The starting design was a 116-residue nanobody seated against a PAAR domain-containing protein, on a surface made mostly of loops. Nothing here was measured experimentally: the structures and the effects on binding were all computed.

Target sequence: MIFDGDHTTVAGTVQAKATPFALDGRHIAHEDDAVFCPVCKTIGKIKCIGPRIPMTGPDGRRVALSDDLCVCKCPAPPLLIPSQHVMSVDV

Starting nanobody: QVQLVESGGGLVQPRGSLRLSCAASGFTIDNYQTSWYRQAPGKEREMVSTIARVSDWINYSDSVKGRFTISRDNAKNTVYLHMNSLKPEDTAVYYCNALRYYINPWGQGTQVTVSS

This is the structural model for those sequences.
Amino acid sequence: MIFDGDHTTVAGTVQAKATPFALDGRHIAHEDDAVFCPVCKTIGKIKCIGPRIPMTGPDGRRVALSDDLCVCKCPAPPLLIPSQHVMSVDV
Amino acid sequence: QVQLVESGGGLVQPRGSLRLSCAASGFTIDNYQTSWYRQAPGKEREMVSTIARVSDWINYSDSVKGRFTISRDNAKNTVYLHMNSLKPEDTAVYYCNALRYYINPWGQGTQVTVSS
Repeated sequence: MIFDGDHTTVAGTVQAKATPFALDGRHIAHEDDAVFCPVCKTIGKIKCIGPRIPMTGPDGRRVALSDDLCVCKCPAPPLLIPSQHVMSVDV
Repeated sequence: QVQLVESGGGLVQPRGSLRLSCAASGFTIDNYQTSWYRQAPGKEREMVSTIARVSDWINYSDSVKGRFTISRDNAKNTVYLHMNSLKPEDTAVYYCNALRYYINPWGQGTQVTVSS
């Protein structure tokens, strides 16, 4: 599951403040939420890919998961990384 | 150990065709976003085509749209680049790249030369 402030494979930043849907005070990201990409310096959008358990937010947009795309001006789209996965890697 | 090996490059006449292969070992390619890049001498490496870990998202650079096709064969753990209508400006070393989380292996590249 992807939350506001989570990163991409190129250190982009998820911006998921548009809905009040949250878990433990962290806003949950959804398809079409904004992602800042530092490589191409644009605001991309989350694109959900692949099969998944159907979960949608209050506005009907699908919940974003790890390995979903940041569709920005980068020719190969960065991938979304969950914050727990990043925090468990210290070497 | 994670490894990608490109093959299928060679010398070809203009308007000819080639199929490049990117064989993965040590991991399952369908869990990864796979891209083809190319680099001609004195030029920056550029993306040619990308296929998401599921085949429902594919992208091509404008320079190859309509001429190149990317595909994946999960049974062979291999991604392909079918190159048609080749031009001298397609001459480059072609690299395969896979991406998931922090794992981002590159192959060593295969040379494609389109004679002028």

Residues are numbered sequentially along each chain, with no antibody scheme. The binder's Gln33, Met47, Thr50 and Asn59 lined the target's proline-rich stretch from Pro75 to Leu79, with Gln33 and Asn59 hydrogen bonding to its backbone. In CDR2, Val54 lay against target Ile49 and Gly50, and Trp57 against Leu69 and Pro77. CDR3 contributed Leu99 through Tyr102, including a salt bridge from Arg100 to target Asp67. This design was the first baseline.

## Round 1: Gln33 and Val54

Once Q33I/V54F was made, the binder was predicted to grip the target far more loosely than the baseline. Isoleucine cannot reproduce Gln33's hydrogen bond to the backbone of target Pro77, and phenylalanine may have crowded target Ile49 and Gly50. No reliable pose emerged to test either explanation.

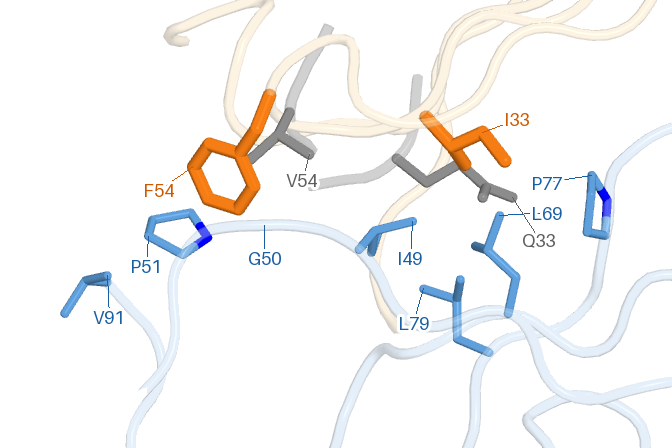
Q33I/V54F near target Ile49, Gly50, Pro77 and Leu79, with old side chains in gray, new ones in orange and target residues in blue. The close-ups each come from a single predicted structure, whose polar contacts are dashed; the description keeps to bonds found in a majority of the models.

## Round 2: Gln33 and Tyr101

Q33F/Y101P rendered the binder much less potent in predicted binding, and left its placement uncertain. The amide that bonded to target Pro77 was again gone, as was the tyrosine ring against target Asp67 and His85. Proline also restricts the backbone and could have distorted CDR3, so either replacement might have been responsible.

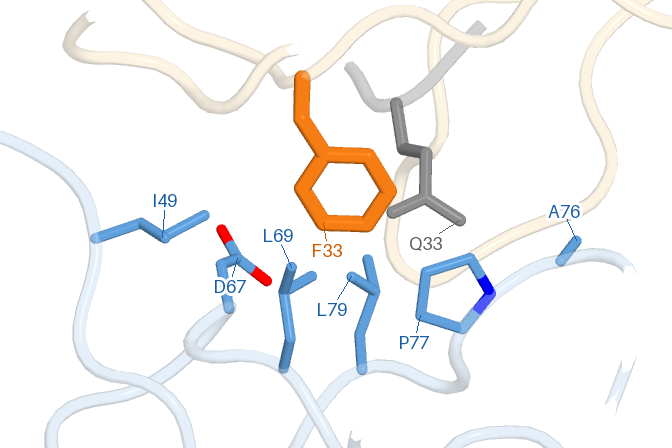
Q33F beside target Ala76, Pro77 and Leu79.

## Round 3: Asn59 and Tyr102

For N59Y/Y102E, the prediction was sharply reduced binding. Asn59 had bonded to the backbone of target Pro75, and Tyr102 had rested on target Ile81 and Val89. The variant could not be placed with confidence, leaving it unclear whether the new bulk or the new negative charge mattered more.

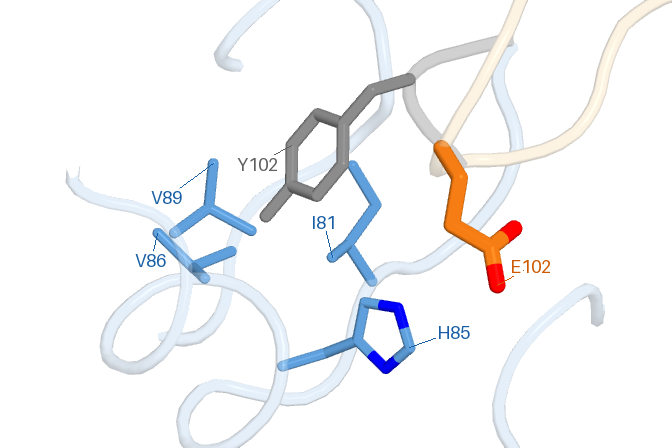
Y102E laid onto the baseline pose, near target Ile81, His85 and Val89.

## Round 4: Ser35 and Arg53

With S35H/R53S in place, the modelled grip was looser than the baseline's. His35 sat against target Ala76, which serine had only grazed, but Ser53 gave up arginine's contact with target Asp67 and merely brushed Ile49. That loss may have outweighed both the relief of charge repulsion near target Arg52 and new contacts elsewhere with target Pro51 and Pro82.

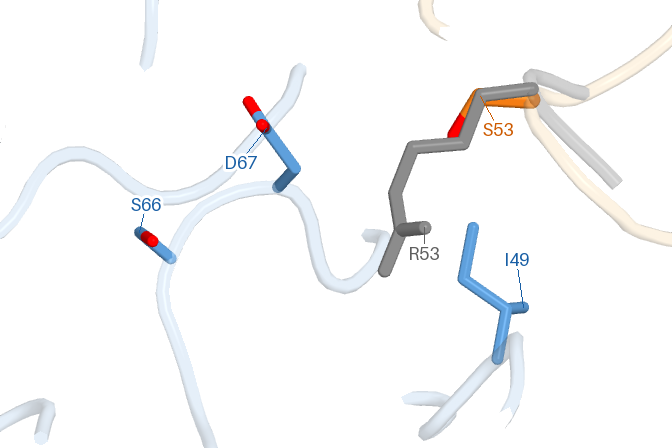
R53S with target Ile49, Ser66 and Asp67.

## Round 5: Asp56 and Arg100

D56G/R100A made the nanobody a far weaker binder in the calculation, with no dependable pose. Asp56 had only skimmed target Ile49 and Gly50, whereas Arg100 had paired with target Asp67. It was tempting to blame the missing salt bridge, but glycine could also have loosened CDR2, and the effects were not separated.

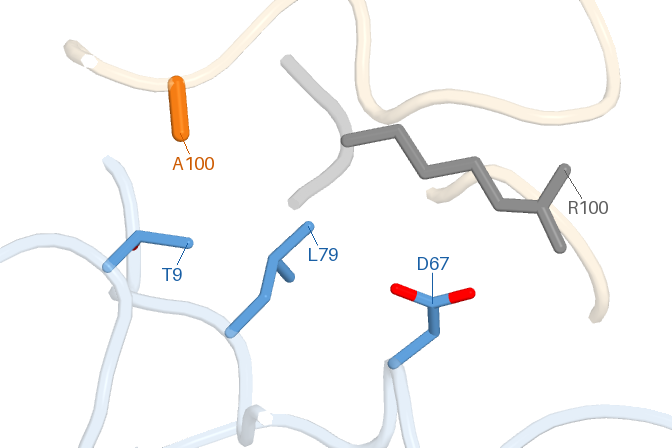
R100A superimposed on the baseline pose, with target Thr9, Asp67 and Leu79.

## Round 6: Asn59 and Tyr101

Next came N59D/Y101K, which was predicted to reduce binding. Asp59 lost the hydrogen bond to target Pro75, understandably, since a carboxylate has no hydrogen to offer a backbone carbonyl. Lys101 stayed against target Asp67 and bonded to it through its own backbone, but lost tyrosine's contact with His85. A new salt bridge from binder Arg53 to target Asp68 apparently did not compensate.

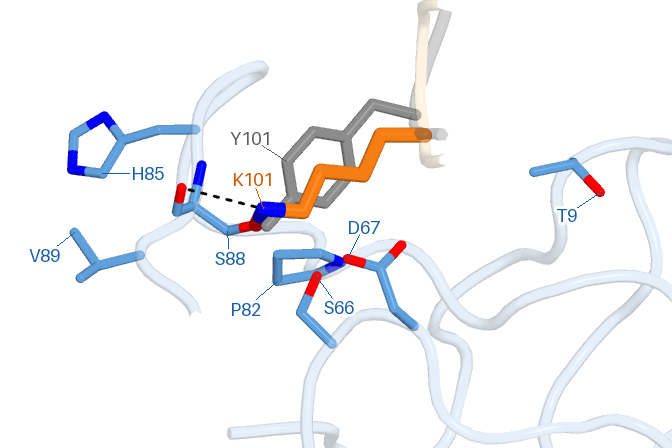
Y101K among target Ser66, Asp67, Pro82 and His85.

## Round 7: Asn59 and Leu99

Once N59R/L99W was introduced, the binder was expected to hold the target far more loosely. Asn59 had reached the backbone of target Pro75, and Leu99 had fitted against target Thr9 and Leu79. Both replacements were substantially larger, so crowding was plausible, although there was no trustworthy pose to confirm it.

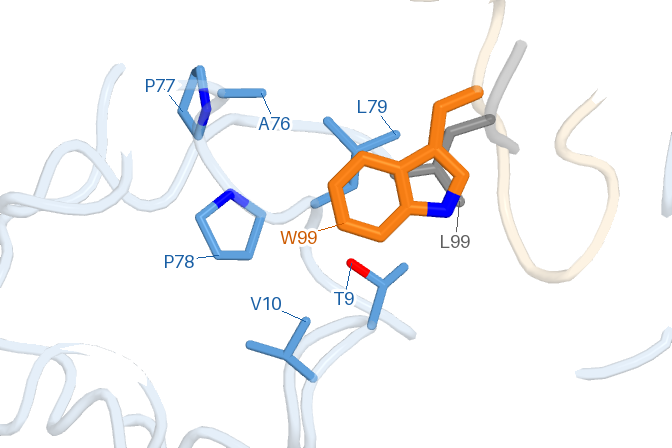
L99W near target Thr9, Pro77 and Leu79.

## Round 8: Thr50 and Asp56

T50Y/D56N left the binder less potent in modelled binding. Tyr50 kept threonine's contact with target Ala76 and extended to Pro77, while Asn56 made no lasting contact. Binder Trp57 exchanged target Pro77 for Lys47, and binder Asn59 lost its bond to Pro75. The large ring seemed to have gained its place at its neighbours' expense.

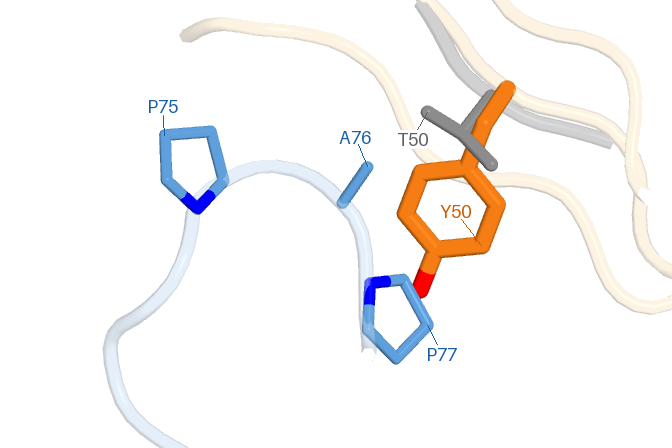
T50Y against target Pro75, Ala76 and Pro77.

## Round 9: Leu99 and Arg100

The computed verdict on L99A/R100F was a large loss of binding. Alanine removed most of the side chain that had met target Thr9 and Leu79, and phenylalanine could not pair with target Asp67 as arginine had. Either could have undermined CDR3's seating, but no convincing complex was obtained.

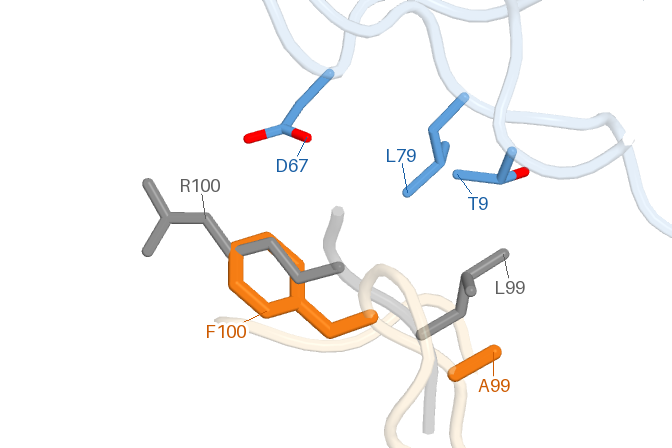
L99A/R100F with target Thr9, Asp67 and Leu79.

## Round 10: Asp56 and Tyr101

After D56L/Y101I, the predicted grip was about as tight as before, and the baseline stood. Leu56 found no steady partner. Ile101 lost target His85 but touched Thr9, Leu79 and Ile81 and added a backbone hydrogen bond to Asp67. Meanwhile binder Gln33, Leu99 and Tyr102 let go of target Leu79, Thr9 and Ile81 respectively, suggesting that the packing had simply been redistributed.

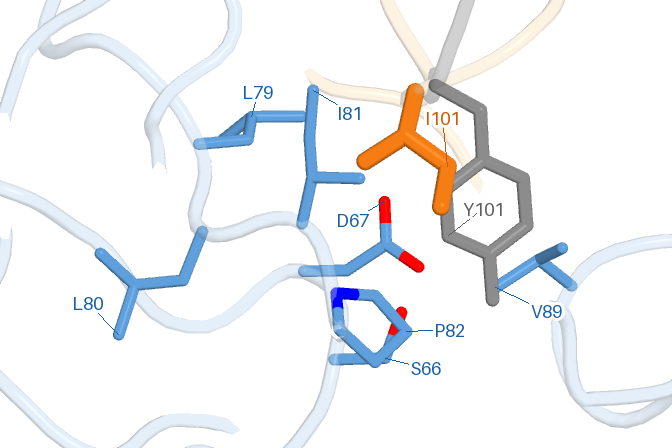
Y101I beside target Asp67, Leu79 and Ile81.

## Round 11: Tyr101 and Tyr102

Y101F/Y102F rendered the binder neither clearly more nor less potent in the prediction, and was not kept. Phe101 retained target Asp67 but not His85, Phe102 came away from target Ile81 and Val89, and binder Val54 picked up target Pro51. The tyrosine hydroxyls therefore seemed to contribute little.

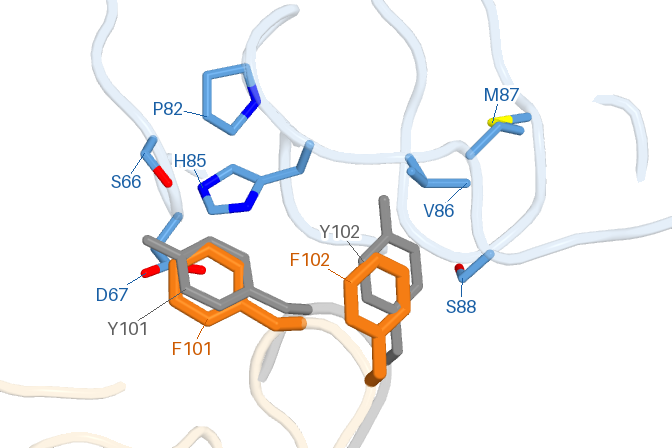
Y101F/Y102F near target Asp67, Pro82 and His85.

## Round 12: Arg53 and Tyr102

R53D/Y102Q came out with greatly reduced predicted binding and no well-defined pose. Reversing Arg53's charge might have suited nearby target Arg52, but that side chain had lain against target Asp67, which would probably repel an aspartate. Glutamine also removed the ring beside target Ile81 and Val89, so the charge reversal was not tested alone.

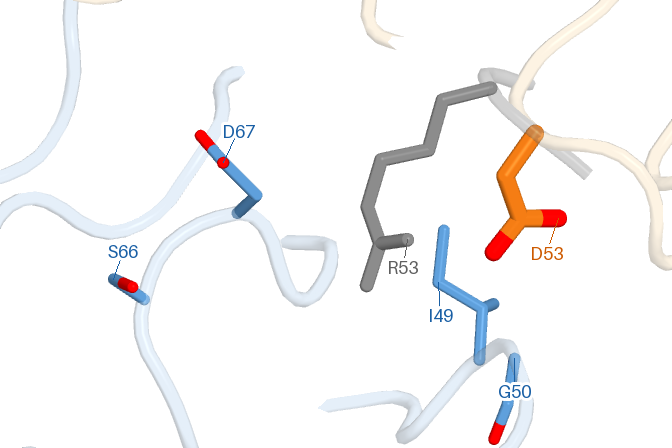
R53D laid onto the baseline pose, with target Ile49, Gly50, Ser66 and Asp67.

## Round 13: Thr50 and Arg100

With T50V/R100F, the computed grip was far looser than the baseline's. Valine kept threonine's shape beside target Ala76 but lacked its hydroxyl, and phenylalanine again replaced the partner of target Asp67. Its recurrence in a poor variant hinted that a nonpolar ring was unwelcome at binder position 100, though no secure pose showed why.

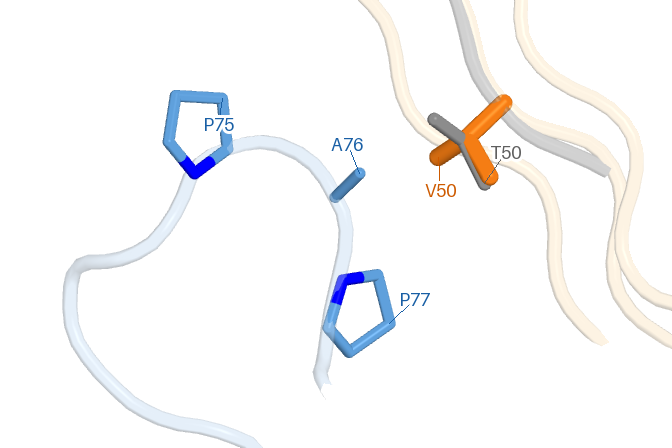
T50V superimposed on the baseline pose, beside target Pro75, Ala76 and Pro77.

## Round 14: Trp57 and Tyr102

For W57Y/Y102R, the prediction was essentially unchanged binding, so the baseline stayed. Tyr57 kept tryptophan's contacts with target Leu69 and Pro77 and added Lys47 and Val71. Binder Tyr101 gained a backbone bond to target Asp67 and contact with Pro82, while Arg102 left target Ile81 and Val89. The broader contacts brought no evident net benefit.

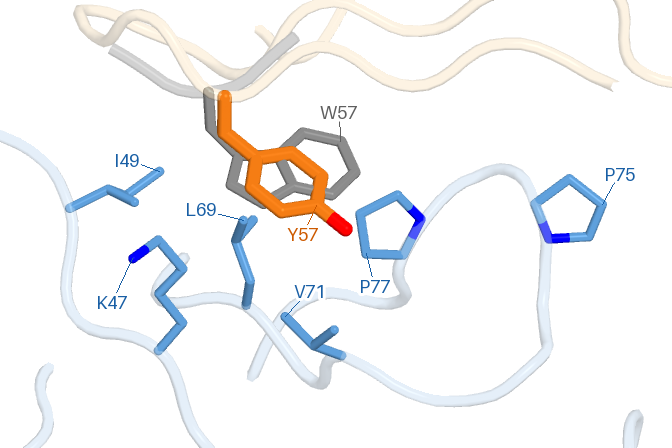
W57Y among target Lys47, Leu69, Val71 and Pro77.

## Round 15: Val54 and Trp57

Once V54G/W57Y was made, the binder was predicted to grip more tightly, and this became the baseline. Tyr57 again covered target Lys47, Leu69, Val71 and Pro77. Gly54 surrendered valine's contacts with target Ile49 and Gly50, yet binder Asp56 now bonded to the Gly50 backbone, Arg53 paired with target Asp68, and the Tyr101 backbone bonded to target Asp67. Some packing on target Thr9, Leu79 and Ile81 was lost.

Glycine may have let CDR2 settle more favorably. Still, W57Y had a different partner in the previous round, so the comparison did not isolate V54G.

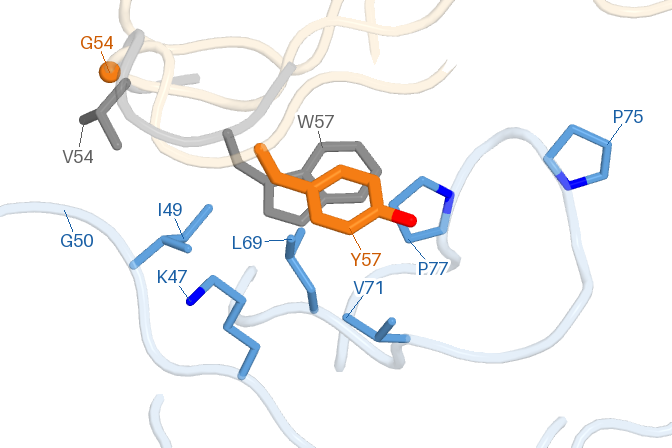
V54G/W57Y with target Lys47, Ile49, Gly50, Leu69 and Val71.

## Round 16: Ser35 and Leu99

S35R/L99I rendered the binder more potent in modelled binding than the new baseline, and both replacements were carried forward. Where serine had scarcely reached target Ala76, Arg35 lay against it and hydrogen bonded to the Pro77 backbone. A long donor plausibly suited this stretch, since prolines offer carbonyls but cannot donate hydrogen bonds. Ile99 preserved leucine's contact with target Leu79, while binder Arg53 lost its salt bridge to Asp68. Each replacement's share of the gain remained unknown.

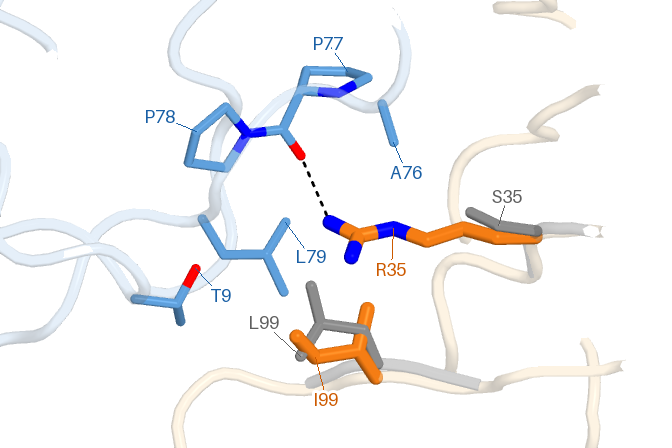
S35R/L99I beside target Thr9, Ala76, Pro77 and Leu79.

## Round 17: Thr50 and Arg100

The computed verdict on T50S/R100N was enhanced binding, and the pair joined the baseline. Locally, contacts diminished: Ser50 only grazed target Pro75 through Pro77, and Asn100 gave up the salt bridge to target Asp67, which was evidently dispensable here.

Elsewhere, binder Gln33 regained target Leu79, Ala52 met target Leu69, and Arg53 bonded to the backbone of target Ile49. Binder Tyr57 lost target Val71, and Asn59 lost its bond to target Pro75. Smaller polar side chains may have allowed the nanobody to reseat, but the contacts did not clearly explain the gain.

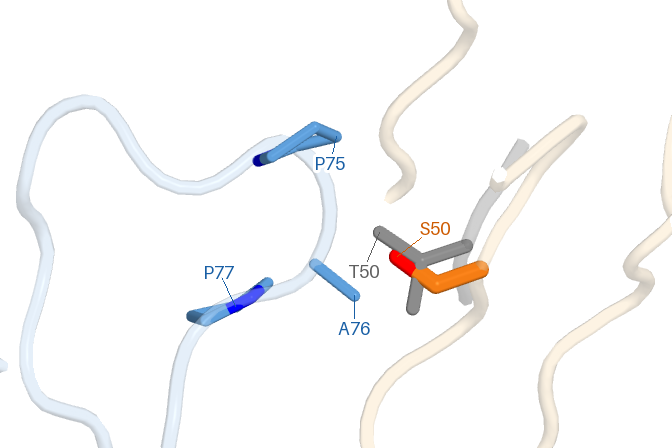
T50S next to target Pro75, Ala76 and Pro77.

## Round 18: Ile29 and Tyr102

With I29V/Y102F, the binder was expected to grip about as tightly as the baseline, which was retained. Neither position made sustained contact with the target before or after, consistent with conservative replacements having little effect there.

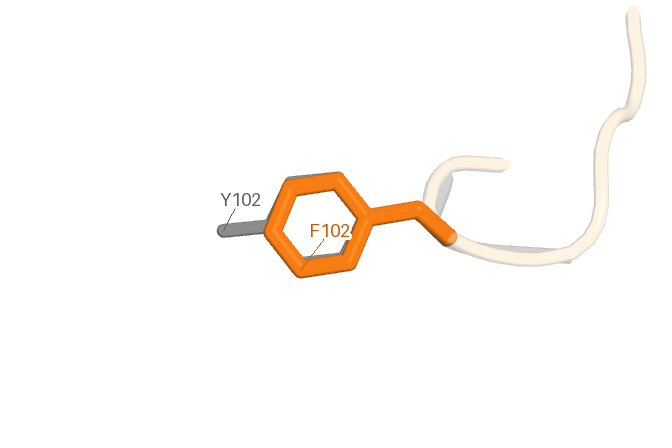
Y102F, with no target residue close enough to be drawn.

## The resulting design

The best design overall carried S35R/T50S/V54G/W57Y/L99I/R100N. It was predicted to bind far better than the starting nanobody, with a confidently modelled interface.

Final nanobody: QVQLVESGGGLVQPRGSLRLSCAASGFTIDNYQTRWYRQAPGKEREMVSSIARGSDYINYSDSVKGRFTISRDNAKNTVYLHMNSLKPEDTAVYYCNAINYYINPWGQGTQVTVSS

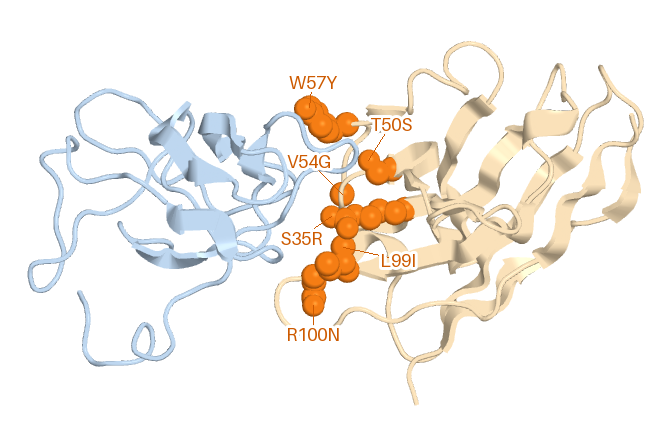
The whole final complex, with the target in pale blue, the binder in pale orange and side chains that differ from the start as orange spheres.

## What the predictions favored

Along the target's proline-rich stretch, the predictions favored hydrogen bond donors backed by nonpolar packing. Binder Gln33 and Arg35 both bonded to the backbone of target Pro77, Met47 covered target Pro75 and Ala76, and the medium-sized aliphatic Ile99 met target Thr9 and Leu79.

Around target Ile49 and Leu69, the preferred CDR2 combined an aromatic Tyr57 with small residues at Ala52, Gly54 and Ser55. In the final model, binder Arg53 bonded to the backbone of target Ile49, lay against Asp67 and again paired with Asp68, so a positive charge seemed suitable despite nearby target Arg52. Binder Tyr101 covered target Ser66, Asp67, Ile81 and Pro82. Its hydrogen bond to Asp67 came from the backbone, and phenylalanine or isoleucine appeared tolerable there. Small polar residues suited binder positions 50 and 100, while 29 and 102 ended up contributing no steady contact.

Because replacements always came in pairs, the cautions remained inferences. The predictions disfavored binders with a hydrophobic residue at 33, a large ring at 50, 54, 99 or 100, alanine at 99 or 100, serine or aspartate at 53, proline at 101, or tyrosine, aspartate or arginine at 59.